Engineer: The surface this antibody Fv covers on the bacterial ribonuclease P protein component takes in a helix, several strands and nearby loops, with many basic and aromatic side chains.

The target is: MGLSPAKERFCFPKRLVIKKSREFNLVFRQGKRFGGCGFSLVFLENGYGFSRIGISVNRRIKGAVRRNRIKRIIRESFRLNRKIYPQCADLVFVVWPDFDLRSPAEITAAVAKINGFDPAEK

The starting Fv is: VH: EVQLVESGGGLVQPGGSLRLSCAASGFTFSDYNIHWVRQAPGKGLEWVASIIVDSSTTYYADSVKGRFTISADTSKNTAYLQMNSLRAEDTAVYYCARVDYIDGSFALGYWGQGTLVTVSS VL: DIQMTQSPSSLSASVGDRVTITCRASQSISYFLAWYQQKPGKAPKLLIYSAASLQSGVPSRFSGSRSGTDFTLTISSLQPEDFATYYCQQGLTNPWTFGQGTKVEIK

Here is the predicted structure of the unmutated complex.
């Protein structure tokens, strides 16, 4: 069992972001969906000792600067507040056209309110 | 070209069995979920069953649970619906459809032409 | 189970008319709503996904909108080929459920 803890520790700070289309598709096909105000969260338990996050910004949301800022504040919420997100899961954060959260703190608070979601201690 | 072709429909007596096939082509079969949706004559659409092909995870409508079994054979690019203990209310056109992921959501993007199942004495 | 209540069940309209069909979900389904068109003897065809996004190859006279749990399909100027039955469908949770359909008939 020594390889599992060491492997998790070595991989933990890396590859927290899902980028590949096939990985997004897998989470969407098999994952459990939860709705928030202006967003949805989809997660699929993985075989890793850590969670990863991918971000799908609906294409009706225009502007490269706005889209990139949205991605940045979501990643920051995840990075700083992992315990309120599903553990050991691949997660996709889906951003809908009526999304209006402006900071990592607002995103963290909104995720913590999801029903049927077993958030970490708040 | 994405195609789904249903077959195996026909006339069957109540209590009988029938197996429907959904032959897929033009896409990587194991990358998609397949649904069966039925439509009784003159009625609306009713979801019946679904399979996540690569994990073999299945879901069923309450009206068919315990009687129908959805399965997939990736070597043949074919999904199946085994229908047992058939009842008159199972009379319908049965469609298979591919679930497409589109921009954060899902929809039944491609449908077969359907196969008619008639359950009658 | 999430019920989808569609209205009207049928309507009559003339070519060129603006047609509006509504669908209400029994609980929040976010943007997981699709619209399908079905002509007699044919399989359904996807028109709208994600509540408001137009499927490739679908004419721009079709549009969708969402307000809470209320969803609308609009045909801005009805064409002869648009006489069909339209279904909404939620794809958030199993069982996936359809509205009962709206038949659009020529006046």
């Amino acid at each position: 069992m020594g390889l599992s803890p060491a492997k998790e520790r070595f991989c933990f700070p890396k590859r927290l972001v899902i980028k590949k289309s096939r990985e997004f598709n897998l989470v969407f096909r098999q994952g459990k969906r939860f709705g928030g105000c202006g967003f949805s969260l989809v997660f699929l338990e993985n075989g890793y000792g850590f969670s990863r996050i991918g971000i799908s910004v609906n294409r009706r949301i225009k502007g490269a600067v706005r889209r990139n800022r949205i991605k940045r504040i979501i990643r920051e919420s995840f990075r700083l507040n992992r315990k309120i997100y599903p553990q050991c899961a691949d997660l996709v954060f889906v951003v809908w056209p009526d999304f209006d959260l402006r900071s990592p703190a607002e995103i963290t608070a909104a995720v913590a309110k999801i029903n049927g979601f077993d958030p970490a201690e708040k | 070209e994405v195609q789904l072709v249903e077959s195996g429909g026909g006339l069957v007596q109540p209590g009988g069995s029938l197996r429907l096939s959904c032959a897929a082509s033009g896409f990587t079969f194991s990358d998609y979920n397949i649904h069966w949706v039925r439509q009784a004559p003159g009625k609306g659409l009713e979801w019946v069953a679904s399979i996540i092909v690569d994990s073999s995870t299945t879901y069923y409508a309450d009206s068919v649970k315990g009687r129908f079994t959805i399965s997939a054979d990736t070597s043949k690019n074919t999904a199946y619906l085994q229908m047992n203990s058939l009842r008159a209310e199972d009379t319908a056109v049965y469609y298979c459809a591919r679930v497409d992921y589109i921009d954060g959501s899902f929809a039944l993007g491609y449908w077969g032409q359907g196969t008619l199942v008639t359950v009658s004495s | 189970d999430i019920q989808m209540t569609q209205s009207p069940s049928s309507l009559s309209a003339s070519v060129g008319d603006r047609v509006t069909i509504t669908c209400r979900a029994s609980q929040s389904i976010s943007y997981f709503l699709a619209w399908y068109q079905q002509k007699p003897g044919k399989a359904p065809k996807l028109l709208i996904y994600s509540a408001a996004s137009l499927q490739s190859g679908v004419p721009s006279r079709f549009s969708g909108s969402r307000s809470g749990t209320d969803f609308t399909l609009t045909i801005s100027s009805l064409q002869p080929e648009d006489f069909a039955t339209y279904y909404c469908q939620q794809g958030l949770t199993n069982p996936w459920t359809f509205g009962q359909g709206t038949k659009v008939e020529i006046k």

Analyst: Every structure and outcome here is a computed prediction, with no laboratory measurement behind it. Numbering runs sequentially along each chain. Binder residues are marked heavy-chain or light-chain; unmarked ones are the target's.

Engineer: What does heavy-chain p.Asp103Ser do? This CDR-H3 aspartate lies against Asn58 and Arg59, hydrogen bonding to the former and to the latter's backbone.

Analyst: It is predicted to weaken binding. Serine gives up those bonds and only grazes the target. An acid probably suits this basic loop better.

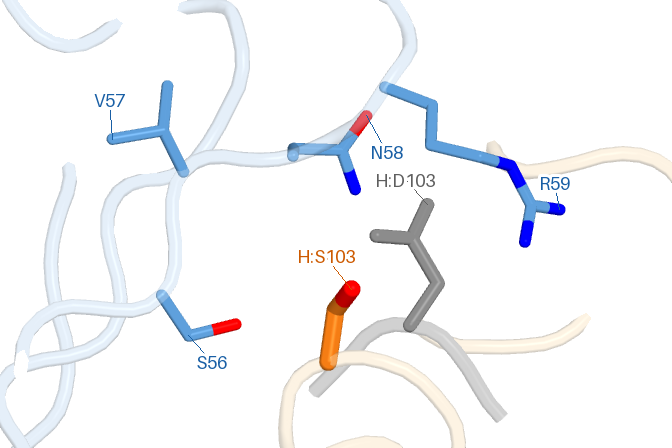
Heavy-chain p.Asp103Ser near Asn58 and Arg59, with the old side chain gray, the new one orange and target residues blue. These views use one predicted model apiece and draw its polar contacts as dashes; the text follows the consensus of the predictions, so the two can differ.

Engineer: And light-chain p.Phe32Tyr, in CDR-L1, where the ring rests against Arg33, Ser40 and Trp96?

Analyst: This variant is expected to be a stronger binder and becomes the current lead. Tyrosine keeps the same neighbours. Its hydroxyl may suit the partly polar site, though no new bond appears to explain the gain.

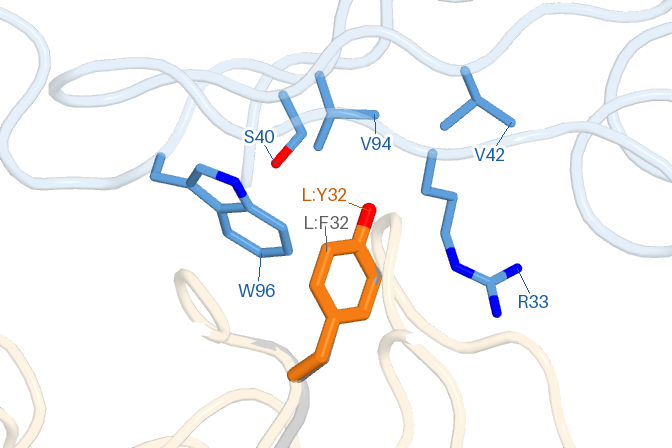
Light-chain p.Phe32Tyr with Arg33, Ser40 and Trp96.

Engineer: What about heavy-chain p.Asp103Phe, replacing the aspartate that holds Asn58 and Arg59?

Analyst: That is predicted to be severely damaging. The ring loses the loop and merely brushes Phe28, Ser56 and Val94. Like serine it lacks the charge, and its bulk may add to the cost.

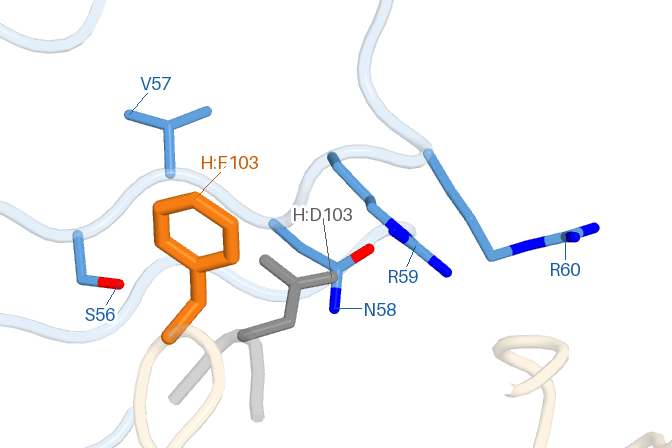
Heavy-chain p.Asp103Phe beside the stretch from Ser56 to Arg60.

Engineer: Light-chain Leu92, in CDR-L3, hydrogen bonds to Arg33 through its backbone. How does p.Leu92Phe fare?

Analyst: It is predicted to be advantageous and joins the current lead. The backbone bond persists and no contact is added, so the reason is unclear.

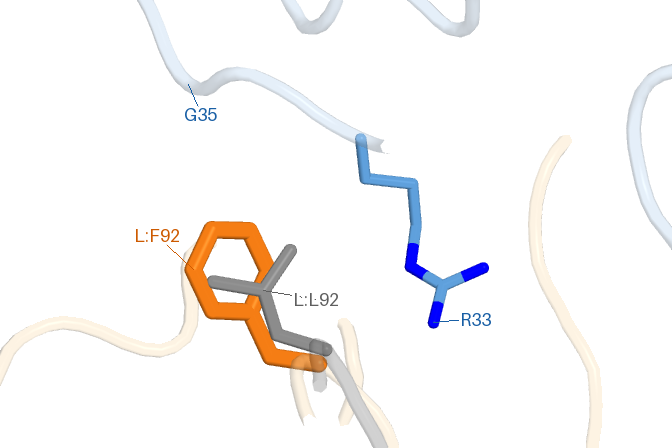
Light-chain p.Leu92Phe with Arg33 and Gly35.

Engineer: Take heavy-chain p.Ile52Tyr with light-chain p.Tyr31Arg/p.Tyr32Trp. Heavy-chain Ile52, in CDR-H2, touches Gln30. Light-chain Tyr31 covers Trp96, Pro97 and Asp98, hydrogen bonding to the last, while light-chain Tyr32 meets Arg33, Ser40 and Trp96.

Analyst: Together they are predicted to weaken binding greatly. No reliable arrangement of the complex emerges. Crowding or added positive charge could be responsible, but no single mutation can be blamed.

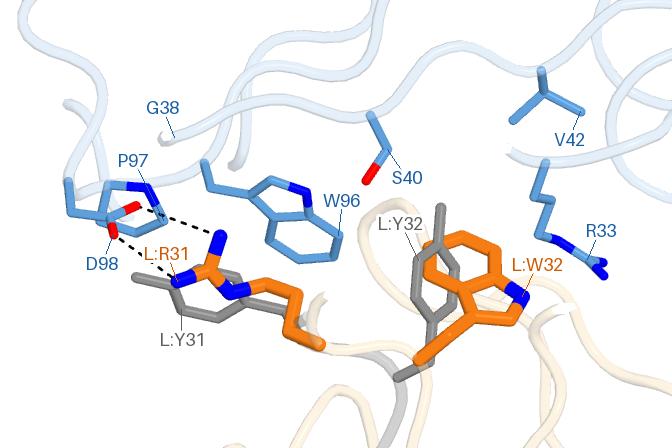
Light-chain p.Tyr31Arg/p.Tyr32Trp with Arg33, Ser40, Trp96, Pro97 and Asp98.

Engineer: Does heavy-chain p.Phe106Thr matter? That CDR-H3 ring leans on Arg33.

Analyst: It is predicted to be tolerated, leaving the current lead unchanged. Threonine hardly reaches Arg33, but light-chain Phe92 now lies against that arginine in place of its backbone bond, perhaps compensating.

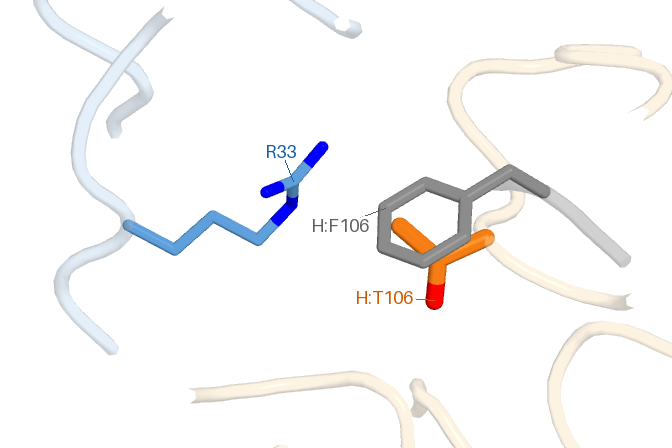
Heavy-chain p.Phe106Thr beside Arg33.

Engineer: And heavy-chain p.Ile102Ser, at a CDR-H3 position with no lasting target contact?

Analyst: Predicted binding is about the same, so it is not kept. Serine also stays clear of the target. Heavy-chain Asp103 loses its loop bonds while light-chain Tyr32 gains one to Ser40, changes that may offset each other.

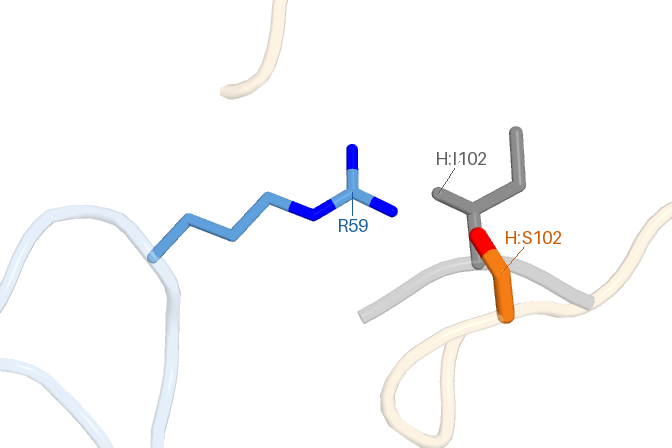
Heavy-chain p.Ile102Ser with Arg59.

Engineer: Heavy-chain Ser105, in the same loop, just skims Trp96. What of p.Ser105Ile?

Analyst: A weaker binder is expected. Isoleucine settles against Trp96, but heavy-chain Asp103 lets go of Asn58 and Arg59. The branched side chain may displace CDR-H3, though the tolerated variant just discussed loses those contacts too.

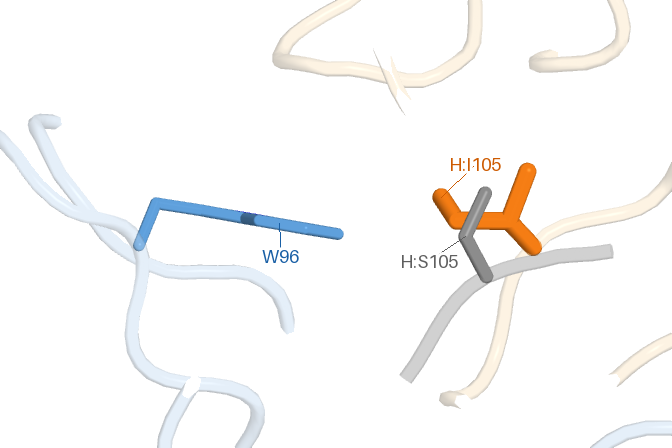
Heavy-chain p.Ser105Ile beside Trp96.

Engineer: Consider heavy-chain p.Ile52Thr/p.Phe106Thr with light-chain p.Ser30Asn. The old residues touch Gln30, touch Arg33 and hydrogen bond to Trp96, respectively.

Analyst: The combination is predicted to strengthen binding, and all three enter the current lead. The threonines keep those partners. Light-chain Asn30 retains the Trp96 bond and also bonds to the backbone of Gly36 and Phe39, as a longer amide can. Heavy-chain Asp31 gains a salt bridge to Arg29, while heavy-chain Asp103 loses its loop bonds. The asparagine plausibly helps, but its share is not isolated.

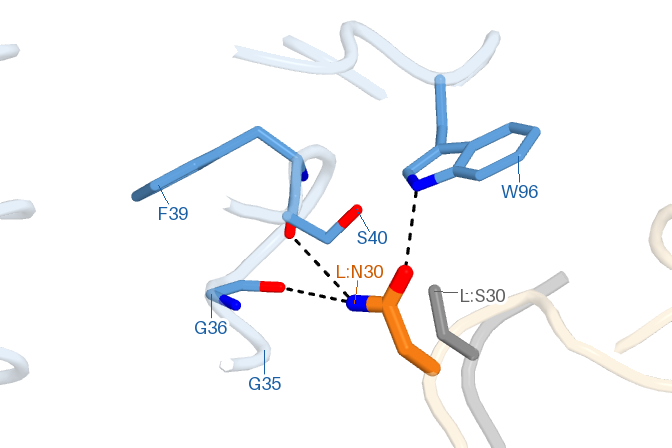
Light-chain p.Ser30Asn with Gly36, Phe39 and Trp96.

Engineer: How does heavy-chain p.Ile102Ser behave in this background, where the isoleucine faintly touches Arg59?

Analyst: It is again predicted to be tolerated and is left out. Serine makes no persistent contact, suggesting this side chain contributes little.

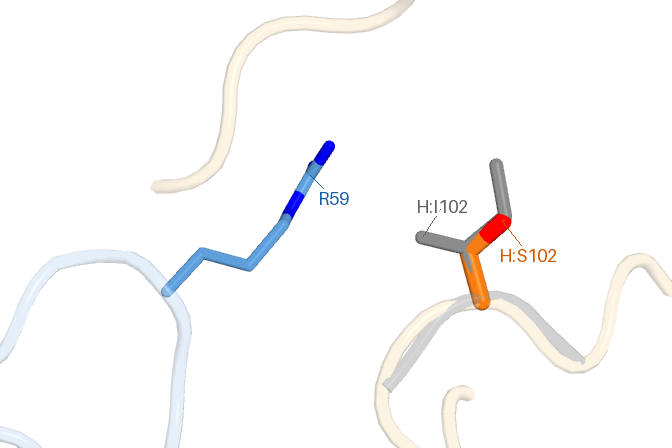
Heavy-chain p.Ile102Ser near Arg59.

Engineer: What about heavy-chain p.Ala107Pro? This CDR-H3 alanine has no regular contact with the target.

Analyst: The mutation is predicted to be advantageous and is carried forward. Proline stays off the target too, but heavy-chain Thr52 gains a bond to the Arg29 backbone and heavy-chain Tyr101 reaches Asn25, although the heavy-chain Asp31 salt bridge goes. Proline may stiffen the loop in a useful shape.

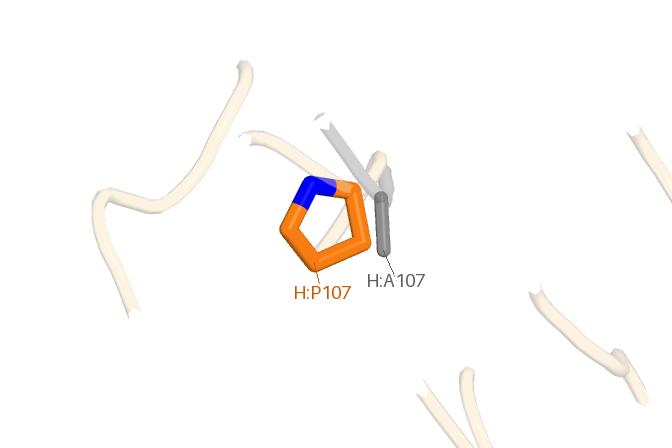
Heavy-chain p.Ala107Pro, with no target residue close enough to draw.

Engineer: Heavy-chain Thr52 now sits against Arg29 and Gln30, bonding to the Arg29 backbone. What happens with p.Thr52Arg?

Analyst: Binding is predicted to weaken. Arginine bonds to the backbone of both, yet heavy-chain Tyr101 leaves Phe28 and light-chain Phe92 leaves Gly35. A long cation beside Arg29 probably costs more than its bonds return.

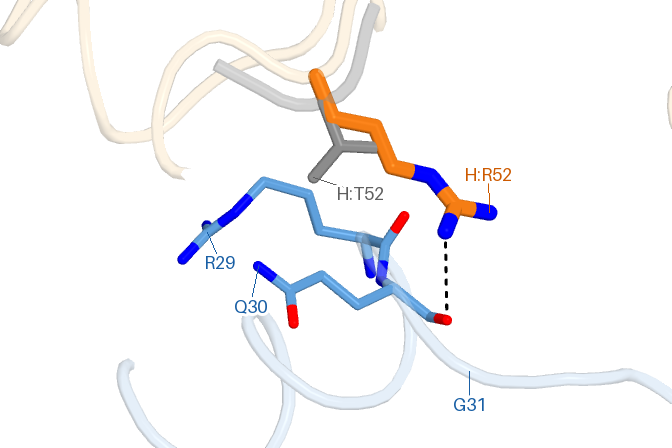
Heavy-chain p.Thr52Arg with Arg29, Gln30 and Gly31.

Engineer: And heavy-chain p.Gly104Leu, where the CDR-H3 glycine lightly brushes Phe28, Ser56, Val94 and Trp96?

Analyst: That is predicted to be damaging. Leucine nestles against Phe24, Phe28 and Val94, but heavy-chain Asn33 and heavy-chain Thr52 lose their bonds to the Arg29 backbone. Filling this hydrophobic patch may push the antibody out of register.

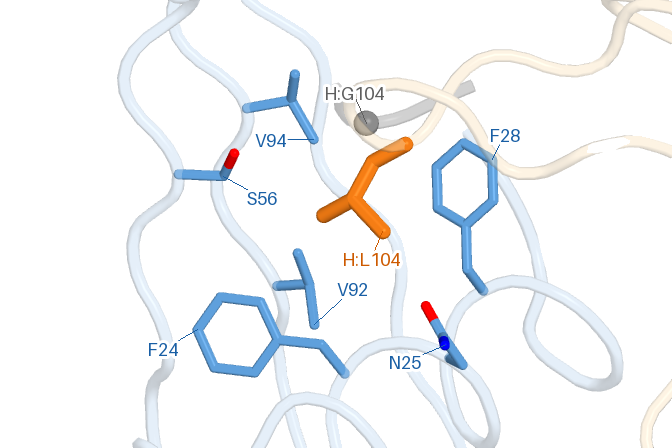
Heavy-chain p.Gly104Leu with Phe24, Phe28 and Val94.

Engineer: Heavy-chain Tyr101 lies along Asn25, Phe28 and Arg29, hydrogen bonding to the arginine. What does p.Tyr101Ile do?

Analyst: It is predicted to be tolerated, without displacing the current lead. Isoleucine covers the same residues but makes no hydrogen bond, so nonpolar contact seems to be what counts.

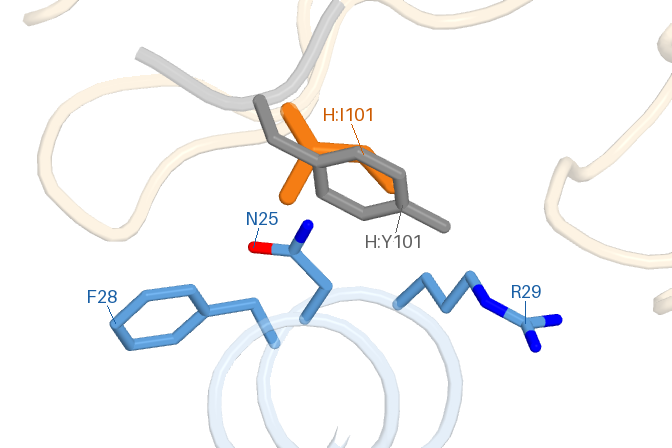
Heavy-chain p.Tyr101Ile with Asn25, Phe28 and Arg29.

Engineer: What about heavy-chain p.Gly104Ser, at the glycine skimming Phe28, Ser56, Val94 and Trp96?

Analyst: Little change in binding is expected, and glycine stays. Serine contacts Phe28 and Val94, and its backbone bonds to Arg33, while heavy-chain Thr52 loses its Arg29 bond. Given the leucine result, there seems to be room for a small side chain only.

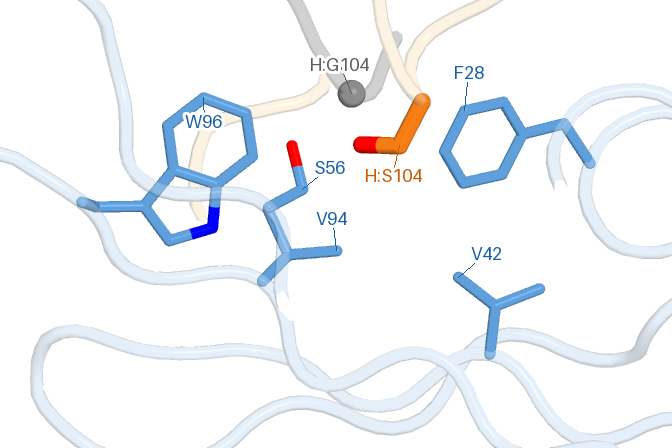
Heavy-chain p.Gly104Ser with Phe28, Ser56, Val94 and Trp96.

Engineer: Heavy-chain Asp54, in CDR-H2, forms a salt bridge with Arg29 and a hydrogen bond with Gln30. How does p.Asp54Val fare?

Analyst: This variant is expected to be a weaker binder. Valine only grazes Leu26, Arg29 and Gln30. Heavy-chain Ser55 picks up a Gln30 bond, but that apparently cannot replace the charge pairing.

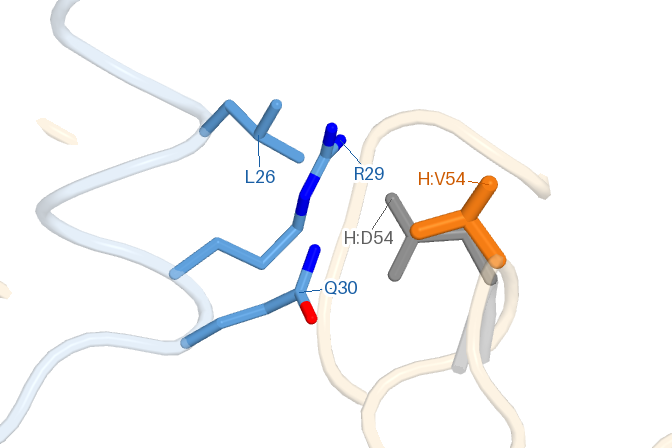
Heavy-chain p.Asp54Val with Leu26, Arg29 and Gln30.

Engineer: Which design comes out best overall?

Analyst: The one with heavy-chain p.Ile52Thr/p.Phe106Thr/p.Ala107Pro and light-chain p.Ser30Asn/p.Phe32Tyr/p.Leu92Phe. It is expected to be a far stronger binder than the start, and its interface is modelled with confidence.

Its sequence is: VH: EVQLVESGGGLVQPGGSLRLSCAASGFTFSDYNIHWVRQAPGKGLEWVASITVDSSTTYYADSVKGRFTISADTSKNTAYLQMNSLRAEDTAVYYCARVDYIDGSTPLGYWGQGTLVTVSS VL: DIQMTQSPSSLSASVGDRVTITCRASQSINYYLAWYQQKPGKAPKLLIYSAASLQSGVPSRFSGSRSGTDFTLTISSLQPEDFATYYCQQGFTNPWTFGQGTKVEIK

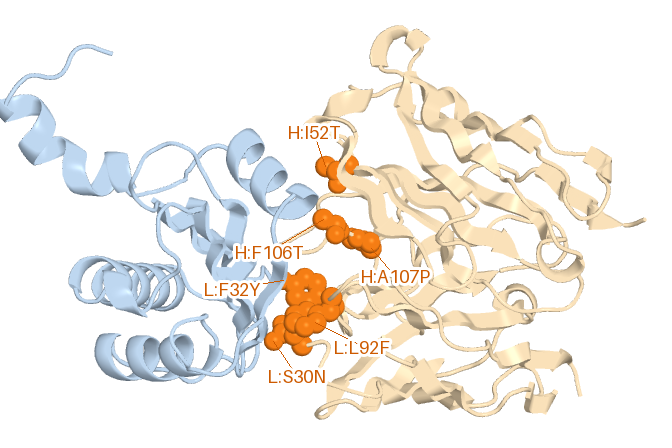
The whole final complex, with the target pale blue, the binder pale orange and side chains that differ from the start as orange spheres.

Engineer: So what does this target want from a binder?

Analyst: The predictions favor acids facing its basic patches: heavy-chain Asp54 at Arg29, and heavy-chain Asp103 at Asn58 and Arg59, where its bonds are present in the final model. Heavy-chain Asn33 and heavy-chain Thr52 hold the Arg29 backbone, and heavy-chain position 101 covers the helix with either tyrosine or isoleucine.

Across the strands and the Trp96 loop, they favor the rings of light-chain Tyr31, Tyr32 and Phe92, with light-chain Asn30 bonding to the target's backbone and light-chain Arg66 pairing with Asp98. Within heavy-chain CDR-H3, proline is preferred at 107, while 102 and 106 accept small polar residues.

They argue against removing either key acid, placing arginine at heavy-chain 52, or adding bulky hydrophobic side chains at heavy-chain 104 or 105, where new contacts come with losses elsewhere.